User: The target is an EthD domain-containing protein from Chloroflexota.

Target sequence: MQKLVFVLQLRDDMGREEALRYWREAHGPIACKLPGLKKYVQDHATAALEGDLQFGGVAELWFDSREALESALASPEWRATLADVPNFAVLERSWGALVDEVAVV

Starting nanobody: QVQLVESGGGLVQAGGSLRLSCTASGRTFDINDMAWFRQAPGKEREFLATVNYDDDSTYYMDSVKGRFTISRDKGKNTVYLQMDSLKPEDTAVYYCTANLLEEPGKKYWGQGTQVTVSS

Here is the predicted structure of the unmutated complex.
């Protein structure tokens, strides 16, 4: 499987719980329309190990192959997913990467 | 780019209703969604409701769900916020926003319209 990870910075001008609720309830269904998406997980950060929370959470998306992932990123559904992000987060301050998921145990 | 103009704000007594309008112009064929936010003096901006242009699906924050209704007129590039059962706590400047498909990460804002709810 191939995996896409996004670290999301929430909007500064919304309450944190409000932005996370939007992410779960409004943005989630939009992202679920991605072609070839096999699994989608939202990691809502709840507490920092030190200091203040530095980000809102992490989106994790799985596809069967690199080709399926690349096709999804070229899709109109991906463009719609990115277009919705400013309703709860700051795209310019968020980071995305393709990752190799390595199970150590 | 798009330009957004809100209207319909004003003074209303608690328990009353108002209907806000927001008309978009410019690259309106590229609109992904339109949303309403509000900001009361000294408070953070609050997201209220959105309508997705693909399937007309809507989402509401719990604070306004059941009292506020977002809708759109496809022919006029206009969205509405019907606000019922208004409370003094709803007093704020209300902003219309739009996100475009071909400018991800950029949110367009109107200038805002004042809503004042008196006791």
């Amino acid at each position: 499987m191939q995996k896409l990870v996004f670290v999301l910075q929430l909007r500064d001008d919304m309450g944190r719980e409000e932005a996370l609720r939007y992410w779960r309830e409004a943005h989630g269904p939009i992202a679920c329309k991605l072609p070839g998406l096999k699994k989608y997980v939202q990691d809502h950060a709840t507490a920092a190990l030190e200091g203040d929370l530095q980000f809102g959470g992490v989106a994790e998306l799985w596809f069967d192959s690199r080709e399926a992932l690349e096709s999804a990123l070229a899709s109109p559904e991906w463009r719609a997913t990115l277009a919705d992000v400013p309703n709860f987060a700051v795209l310019e301050r968020s980071w995305g990467a393709l990752v190799d998921e390595v199970a150590v145990v | 780019q798009v330009q957004l103009v809100e209207s319909g704000g004003g003074l209303v007594q608690a328990g009353g209703s108002l209907r806000l309008s927001c008309t978009a112009s410019g690259r309106t064929f590229d609109i992904n969604d339109m949303a309403w936010f509000r900001q009361a003096p000294g408070k953070e901006r609050e997201f209220l409701a959105t309508v997705n242009y693909d399937d007309d699906s809507t989402y509401y924050m719990d604070s306004v769900k059941g009292r506020f209704t977002i809708s759109r007129d496809k022919g006029k590039n206009t969205v509405y916020l019907q606000m019922d059962s208004l409370k003094p706590e709803d007093t704020a400047v209300y902003y219309c926003t739009a996100n475009l498909l071909e400018e991800p990460g950029k949110k367009y804002w109107g200038q805002g319209t004042q809503v004042t709810v008196s006791s």

Model: Every structure and binding outcome here is a prediction, with no experimental measurement behind it.

User: Numbering each chain sequentially, what happens on changing the binder's aspartate 33 to glutamate and glutamate 102 to serine?

Model: Asp33, in CDR1, hydrogen-bonds to target Asn87 near the like-charged Asp84, while Glu102, in CDR3, forms a salt bridge with target Arg79. The result is a large predicted loss, with no reliable pose. Removing the bridge while keeping the repulsion may be responsible.

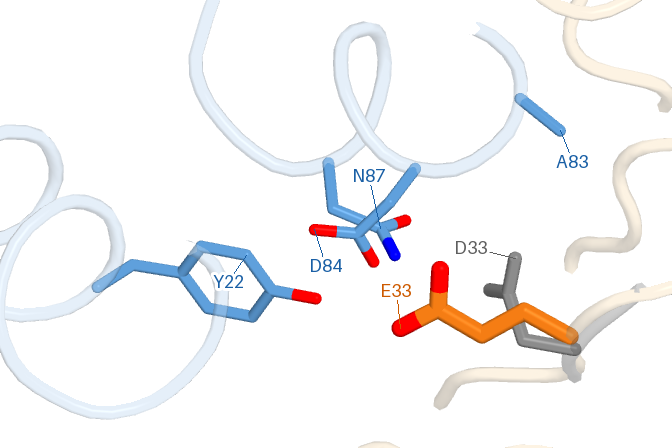
Aspartate 33 to glutamate, overlaid on the starting pose, with the old side chain gray, the new one orange, and target Tyr22, Ala83, Asp84 and Asn87 blue. Throughout, dashed lines are the polar contacts of just the one model drawn; only those that persist from model to model count as bonds in the text.

User: What about aspartate 33 to arginine, proline 104 to phenylalanine and glycine 105 to tyrosine?

Model: Asp33 bonds to target Asn87; in CDR3, Pro104 rests on target Leu82, which Gly105 only grazes. This brings a large predicted loss. The binder cannot be placed confidently, perhaps because three bulkier residues crowd the interface.

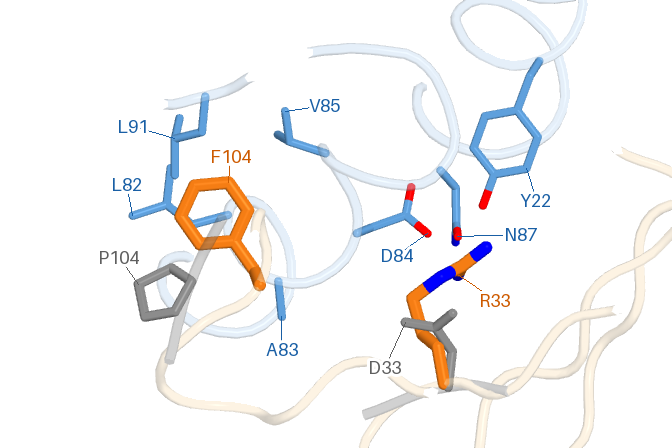
Proline 104 to phenylalanine and aspartate 33 to arginine, overlaid on the starting pose near target Leu82, Asp84 and Asn87.

User: And leucine 100 to phenylalanine, leucine 101 to tyrosine and glycine 105 to methionine?

Model: Within CDR3, Leu101 lies against target Ala80, while Leu100 and Gly105 skim the surface. Predicted binding suffers a large loss. No dependable pose emerges; the loop may lack room for all three enlargements.

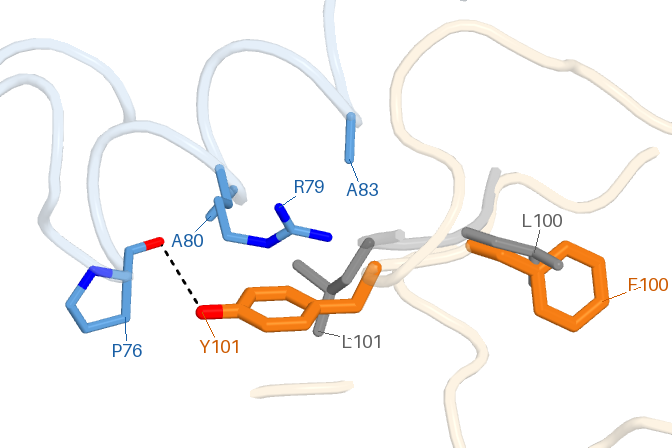
Leucine 101 to tyrosine and leucine 100 to phenylalanine, near target Arg79, Ala80 and Ala83.

User: How about asparagine 32 to arginine, aspartate 33 to glutamate and proline 104 to arginine?

Model: The original residues meet target Ala83, Asn87 and Leu82, respectively. A large loss is predicted, and the placement is uncertain. Charged arginines plausibly suit the nonpolar alanine and leucine poorly.

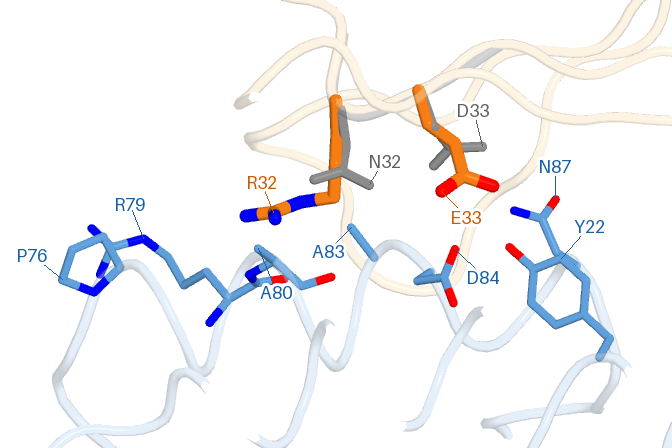
Aspartate 33 to glutamate and asparagine 32 to arginine, overlaid on the starting pose near target Ala83, Asp84 and Asn87.

User: What comes of aspartate 33 to arginine with lysine 107 to aspartate?

Model: Both old residues hydrogen-bond to target Asn87, and Lys107, in CDR3, also touches target Pro86. Reversing their charges gives a large predicted loss. Both bonds could be disturbed, but there is no trustworthy pose to show it.

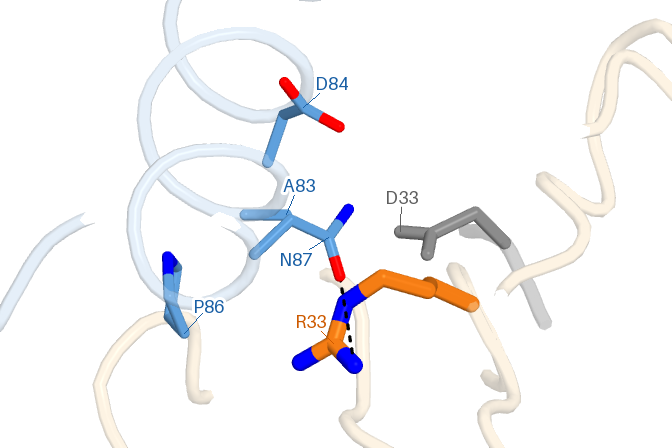
Aspartate 33 to arginine, near target Asp84, Pro86 and Asn87.

User: What about asparagine 32 to phenylalanine, asparagine 52 to isoleucine and lysine 107 to glutamine?

Model: Asn32 touches target Ala83, Asn52 in CDR2 brushes target Ile30, and Lys107 meets target Pro86 and Asn87. This variant gives a predicted gain and replaces the starting design as the current lead.

Phe32 spreads across target Ile30, Ala80, Ala83 and Asp84, and Ile52 joins it against Ile30. Gln107 keeps the lysine's contacts and adds a hydrogen bond to target Arg11. Burying nonpolar surface and adding that bond probably outweigh the lost contacts of binder Thr50 with target Tyr22 and binder Asn99 with target Ala83's backbone. No mutation can be credited alone.

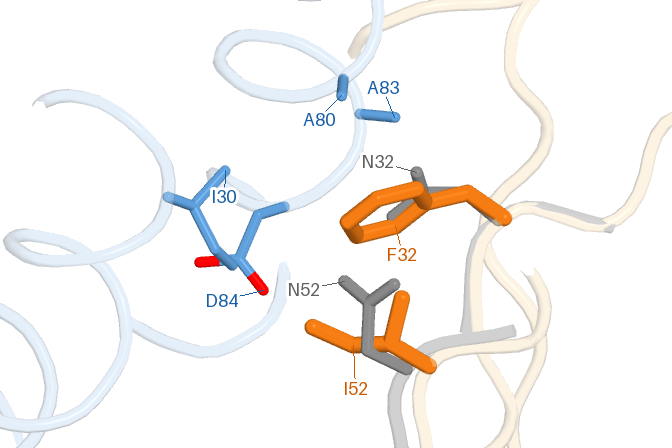
Asparagine 32 to phenylalanine and asparagine 52 to isoleucine, near target Ile30, Ala80, Ala83 and Asp84.

User: From there, what about phenylalanine 32 to valine and leucine 101 to tyrosine?

Model: Phe32 covers that patch around target Ile30, and Leu101 now lies against target Arg79 and Ala80. The pair produces a large predicted loss. Tyr101 keeps the same partners, but Val32 misses target Ile30 and Asp84, suggesting it is too short. Binder Asp33 also loses its bond to target Asn87.

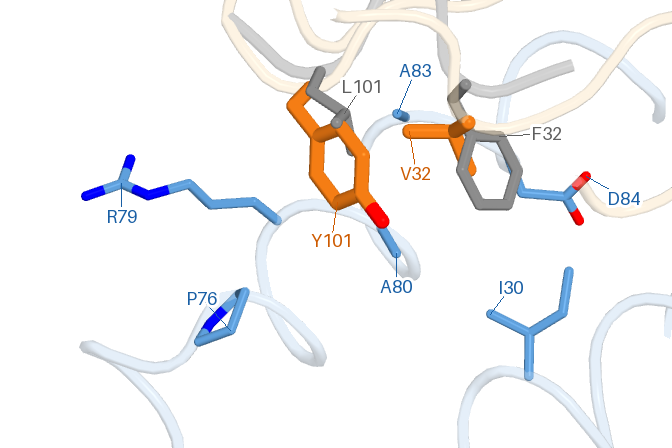
Phenylalanine 32 to valine and leucine 101 to tyrosine, near target Ile30, Arg79, Ala80 and Ala83.

User: And phenylalanine 32 to tyrosine, leucine 101 to asparagine and glycine 105 to isoleucine?

Model: Phe32 and Leu101 share target Ala80, while Gly105 grazes target Leu82, Pro86 and Leu91. The predicted loss is large, with no credible pose. Weaker packing at 101 or lost glycine flexibility could contribute.

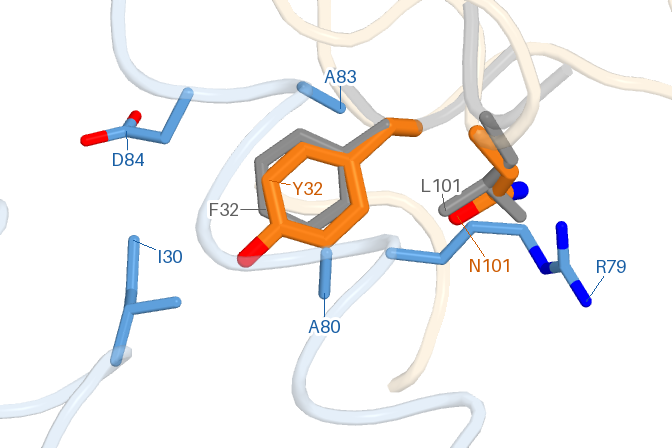
Phenylalanine 32 to tyrosine and leucine 101 to asparagine, overlaid on the current lead's pose near target Ile30, Arg79 and Ala80.

User: How about aspartate 33 to asparagine and tyrosine 53 to leucine?

Model: Asp33 still bonds to target Asn87 beside the negative Asp84; Tyr53, in CDR2, has no consistent target contact. A predicted gain makes this the current lead. Asn33 hydrogen-bonds to target Asp84 instead, and Leu53 remains unengaged. Binder Asn99 regains its bond to target Ala83's backbone, while Phe32 leaves target Asp84. Turning repulsion into a hydrogen bond is the likely benefit, although the mutations are not tested separately.

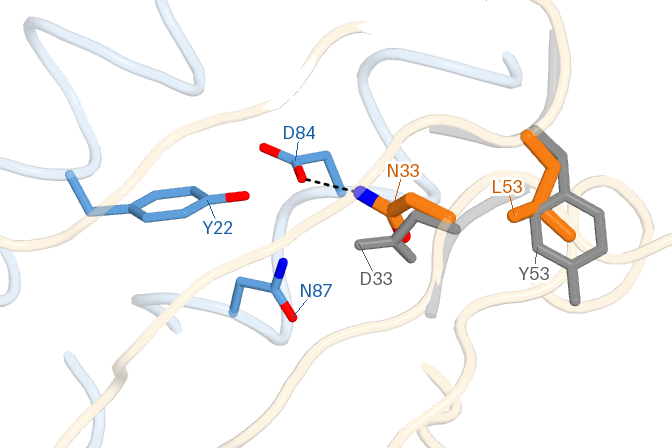
Aspartate 33 to asparagine and tyrosine 53 to leucine, with target Tyr22, Asp84 and Asn87.

User: What follows from tyrosine 59 to phenylalanine, leucine 101 to tryptophan and glutamine 107 to histidine?

Model: Tyr59, in CDR2, sits on target Tyr22 and Ala26 and hydrogen-bonds to Glu25. Leu101 touches target Arg79 and Ala80; Gln107 bonds to target Arg11 and Asn87. A large predicted loss follows, leaving the pose unresolved. Disrupted hydrogen bonds or tryptophan's bulk might explain it.

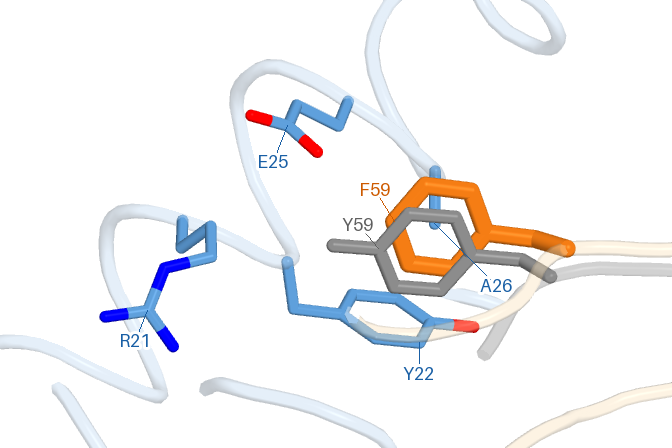
Tyrosine 59 to phenylalanine, near target Arg21, Tyr22, Glu25 and Ala26.

User: And phenylalanine 32 to tyrosine, threonine 50 to arginine and leucine 100 to phenylalanine?

Model: Phe32 covers target Ile30, Ala80 and Ala83. Thr50, in CDR2, brushes target Tyr22 and Asn87, and Leu100 grazes target Ala83. Predicted binding is essentially unchanged, so the current lead stays. Tyr32 keeps the same partners, Arg50 leans on target Tyr22, and Phe100 remains peripheral. The similar ring at 32 seems to preserve the fit.

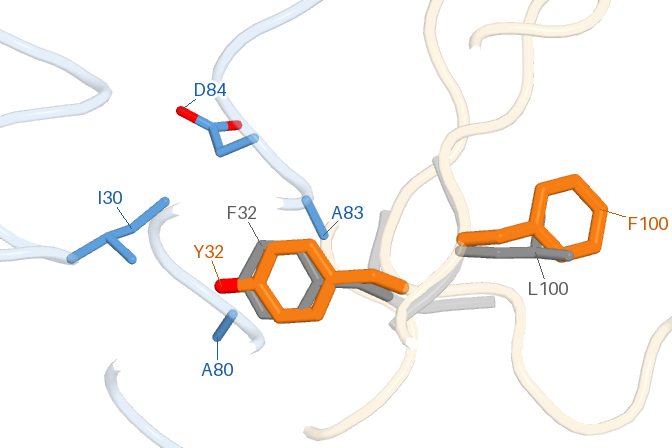
Phenylalanine 32 to tyrosine and leucine 100 to phenylalanine, near target Ile30, Ala80 and Ala83.

User: What about asparagine 99 to tyrosine and proline 104 to serine?

Model: Asn99, in CDR3, hydrogen-bonds to the target's Asn87 and Ala83 backbone; Pro104 rests on target Leu82. The variant shows a large predicted loss and no reliable placement. Tyrosine may not reproduce those bonds, and serine may loosen the loop.

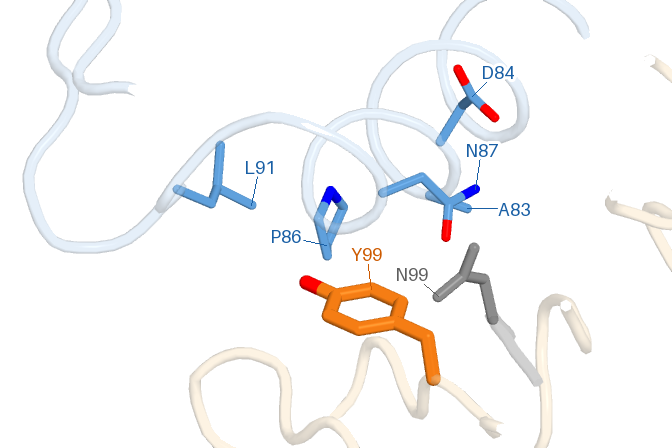
Asparagine 99 to tyrosine, near target Ala83, Pro86 and Asn87.

User: How do lysine 106 to leucine and glutamine 107 to phenylalanine fare?

Model: Lys106 skims target Pro86, while Gln107 touches it and bonds to target Arg11 and Asn87. Together they cause a large predicted loss. Leu106 has no stable contact, and binder framework residue Phe37 loses its contact with target Asn87. Phe107 meets the glutamine's partners without its hydrogen bonds, probably a poor exchange at this polar site.

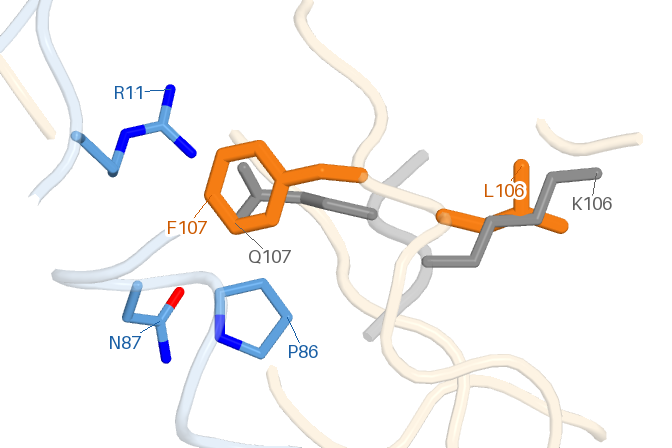
Glutamine 107 to phenylalanine and lysine 106 to leucine, with target Arg11, Pro86 and Asn87.

User: And asparagine 33 to threonine with tyrosine 59 to tryptophan?

Model: Asn33 bonds to target Asp84, and Tyr59 to target Glu25. This is a predicted loss. Trp59 keeps its bond and reaches target Arg21, but Thr33 scarcely meets target Asp84. That missing bond may be the cost, though packing also shifts elsewhere.

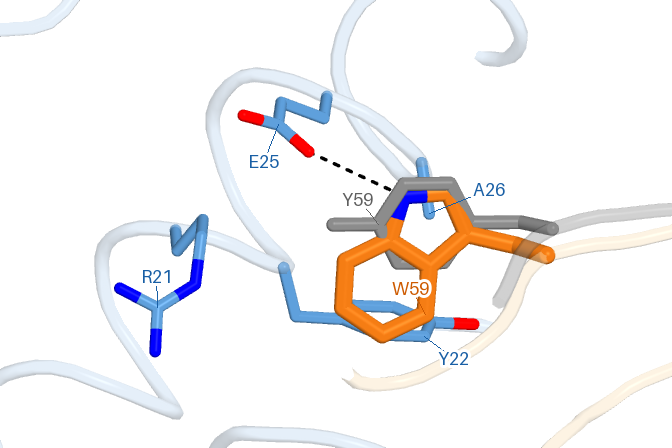
Tyrosine 59 to tryptophan, near target Arg21, Tyr22, Glu25 and Ala26.

User: What if tyrosine 59 to tryptophan comes with proline 104 to isoleucine?

Model: Tyr59 contacts target Tyr22, Glu25 and Ala26, and Pro104 target Leu82. The prediction is about level, and the current lead stays. Trp59 adds target Arg21 but drops the Glu25 bond, while Ile104 adds target Leu91. Tryptophan thus appears tolerable, which points toward Thr33 in the previous loss.

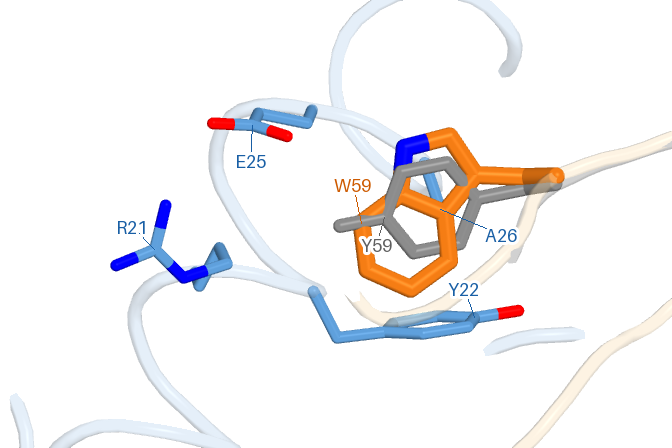
Tyrosine 59 to tryptophan, beside target Arg21, Tyr22, Glu25 and Ala26.

User: What about phenylalanine 32 to tryptophan and lysine 106 to leucine?

Model: Phe32 spans target Ile30, Ala80 and Ala83; Lys106 brushes target Pro86. A loss is predicted. Leu106 stays marginal, and binder Asp62 gains a salt bridge to target Arg21, but Trp32 misses target Ile30. The larger ring probably fits the patch less well.

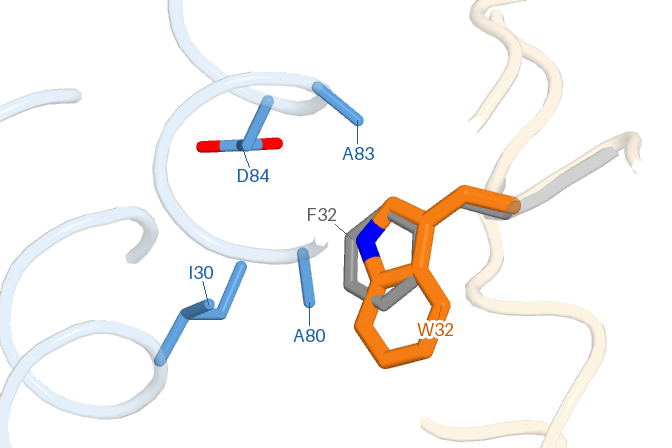
Phenylalanine 32 to tryptophan, near target Ile30, Ala80, Ala83 and Asp84.

User: Which design is best overall, and what does this target want?

Model: The best is the current lead: QVQLVESGGGLVQAGGSLRLSCTASGRTFDIFNMAWFRQAPGKEREFLATVILDDDSTYYMDSVKGRFTISRDKGKNTVYLQMDSLKPEDTAVYYCTANLLEEPGKQYWGQGTQVTVSS

It carries Phe32, Asn33, Ile52, Leu53 and Gln107, with a confidently modelled interface and a large predicted gain over the start.

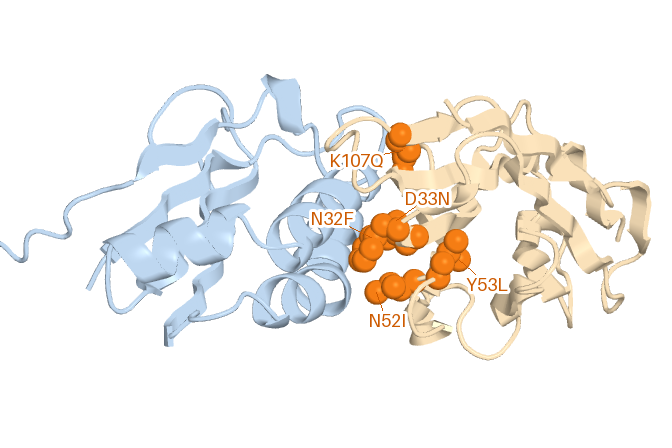
The final complex, with the target pale blue, the binder pale orange and side chains differing from the start as orange spheres.

The predictions favor a single aromatic ring at binder position 32, spanning target Ile30, Ala80 and Ala83, with a nonpolar neighbor at 52. They favor neutral amides at the polar sites: Asn33 for target Asp84, Asn99 for target Asn87 and the Ala83 backbone, and Gln107 for target Arg11 and Asn87.

The binder also retains aromatic Phe47 and Tyr59 against target Tyr22, nonpolar Leu101 and Pro104 against target Ala80 and Leu82, and salt bridges from Arg45 and Asp55 to target Asp13 and Lys33. Positions 45, 47 and 55 are never varied.

The predictions disfavor charge at 33, valine or tryptophan at 32, and aromatic replacements at 99, 101 or 107. Because every variant combines mutations, these individual preferences remain inferences.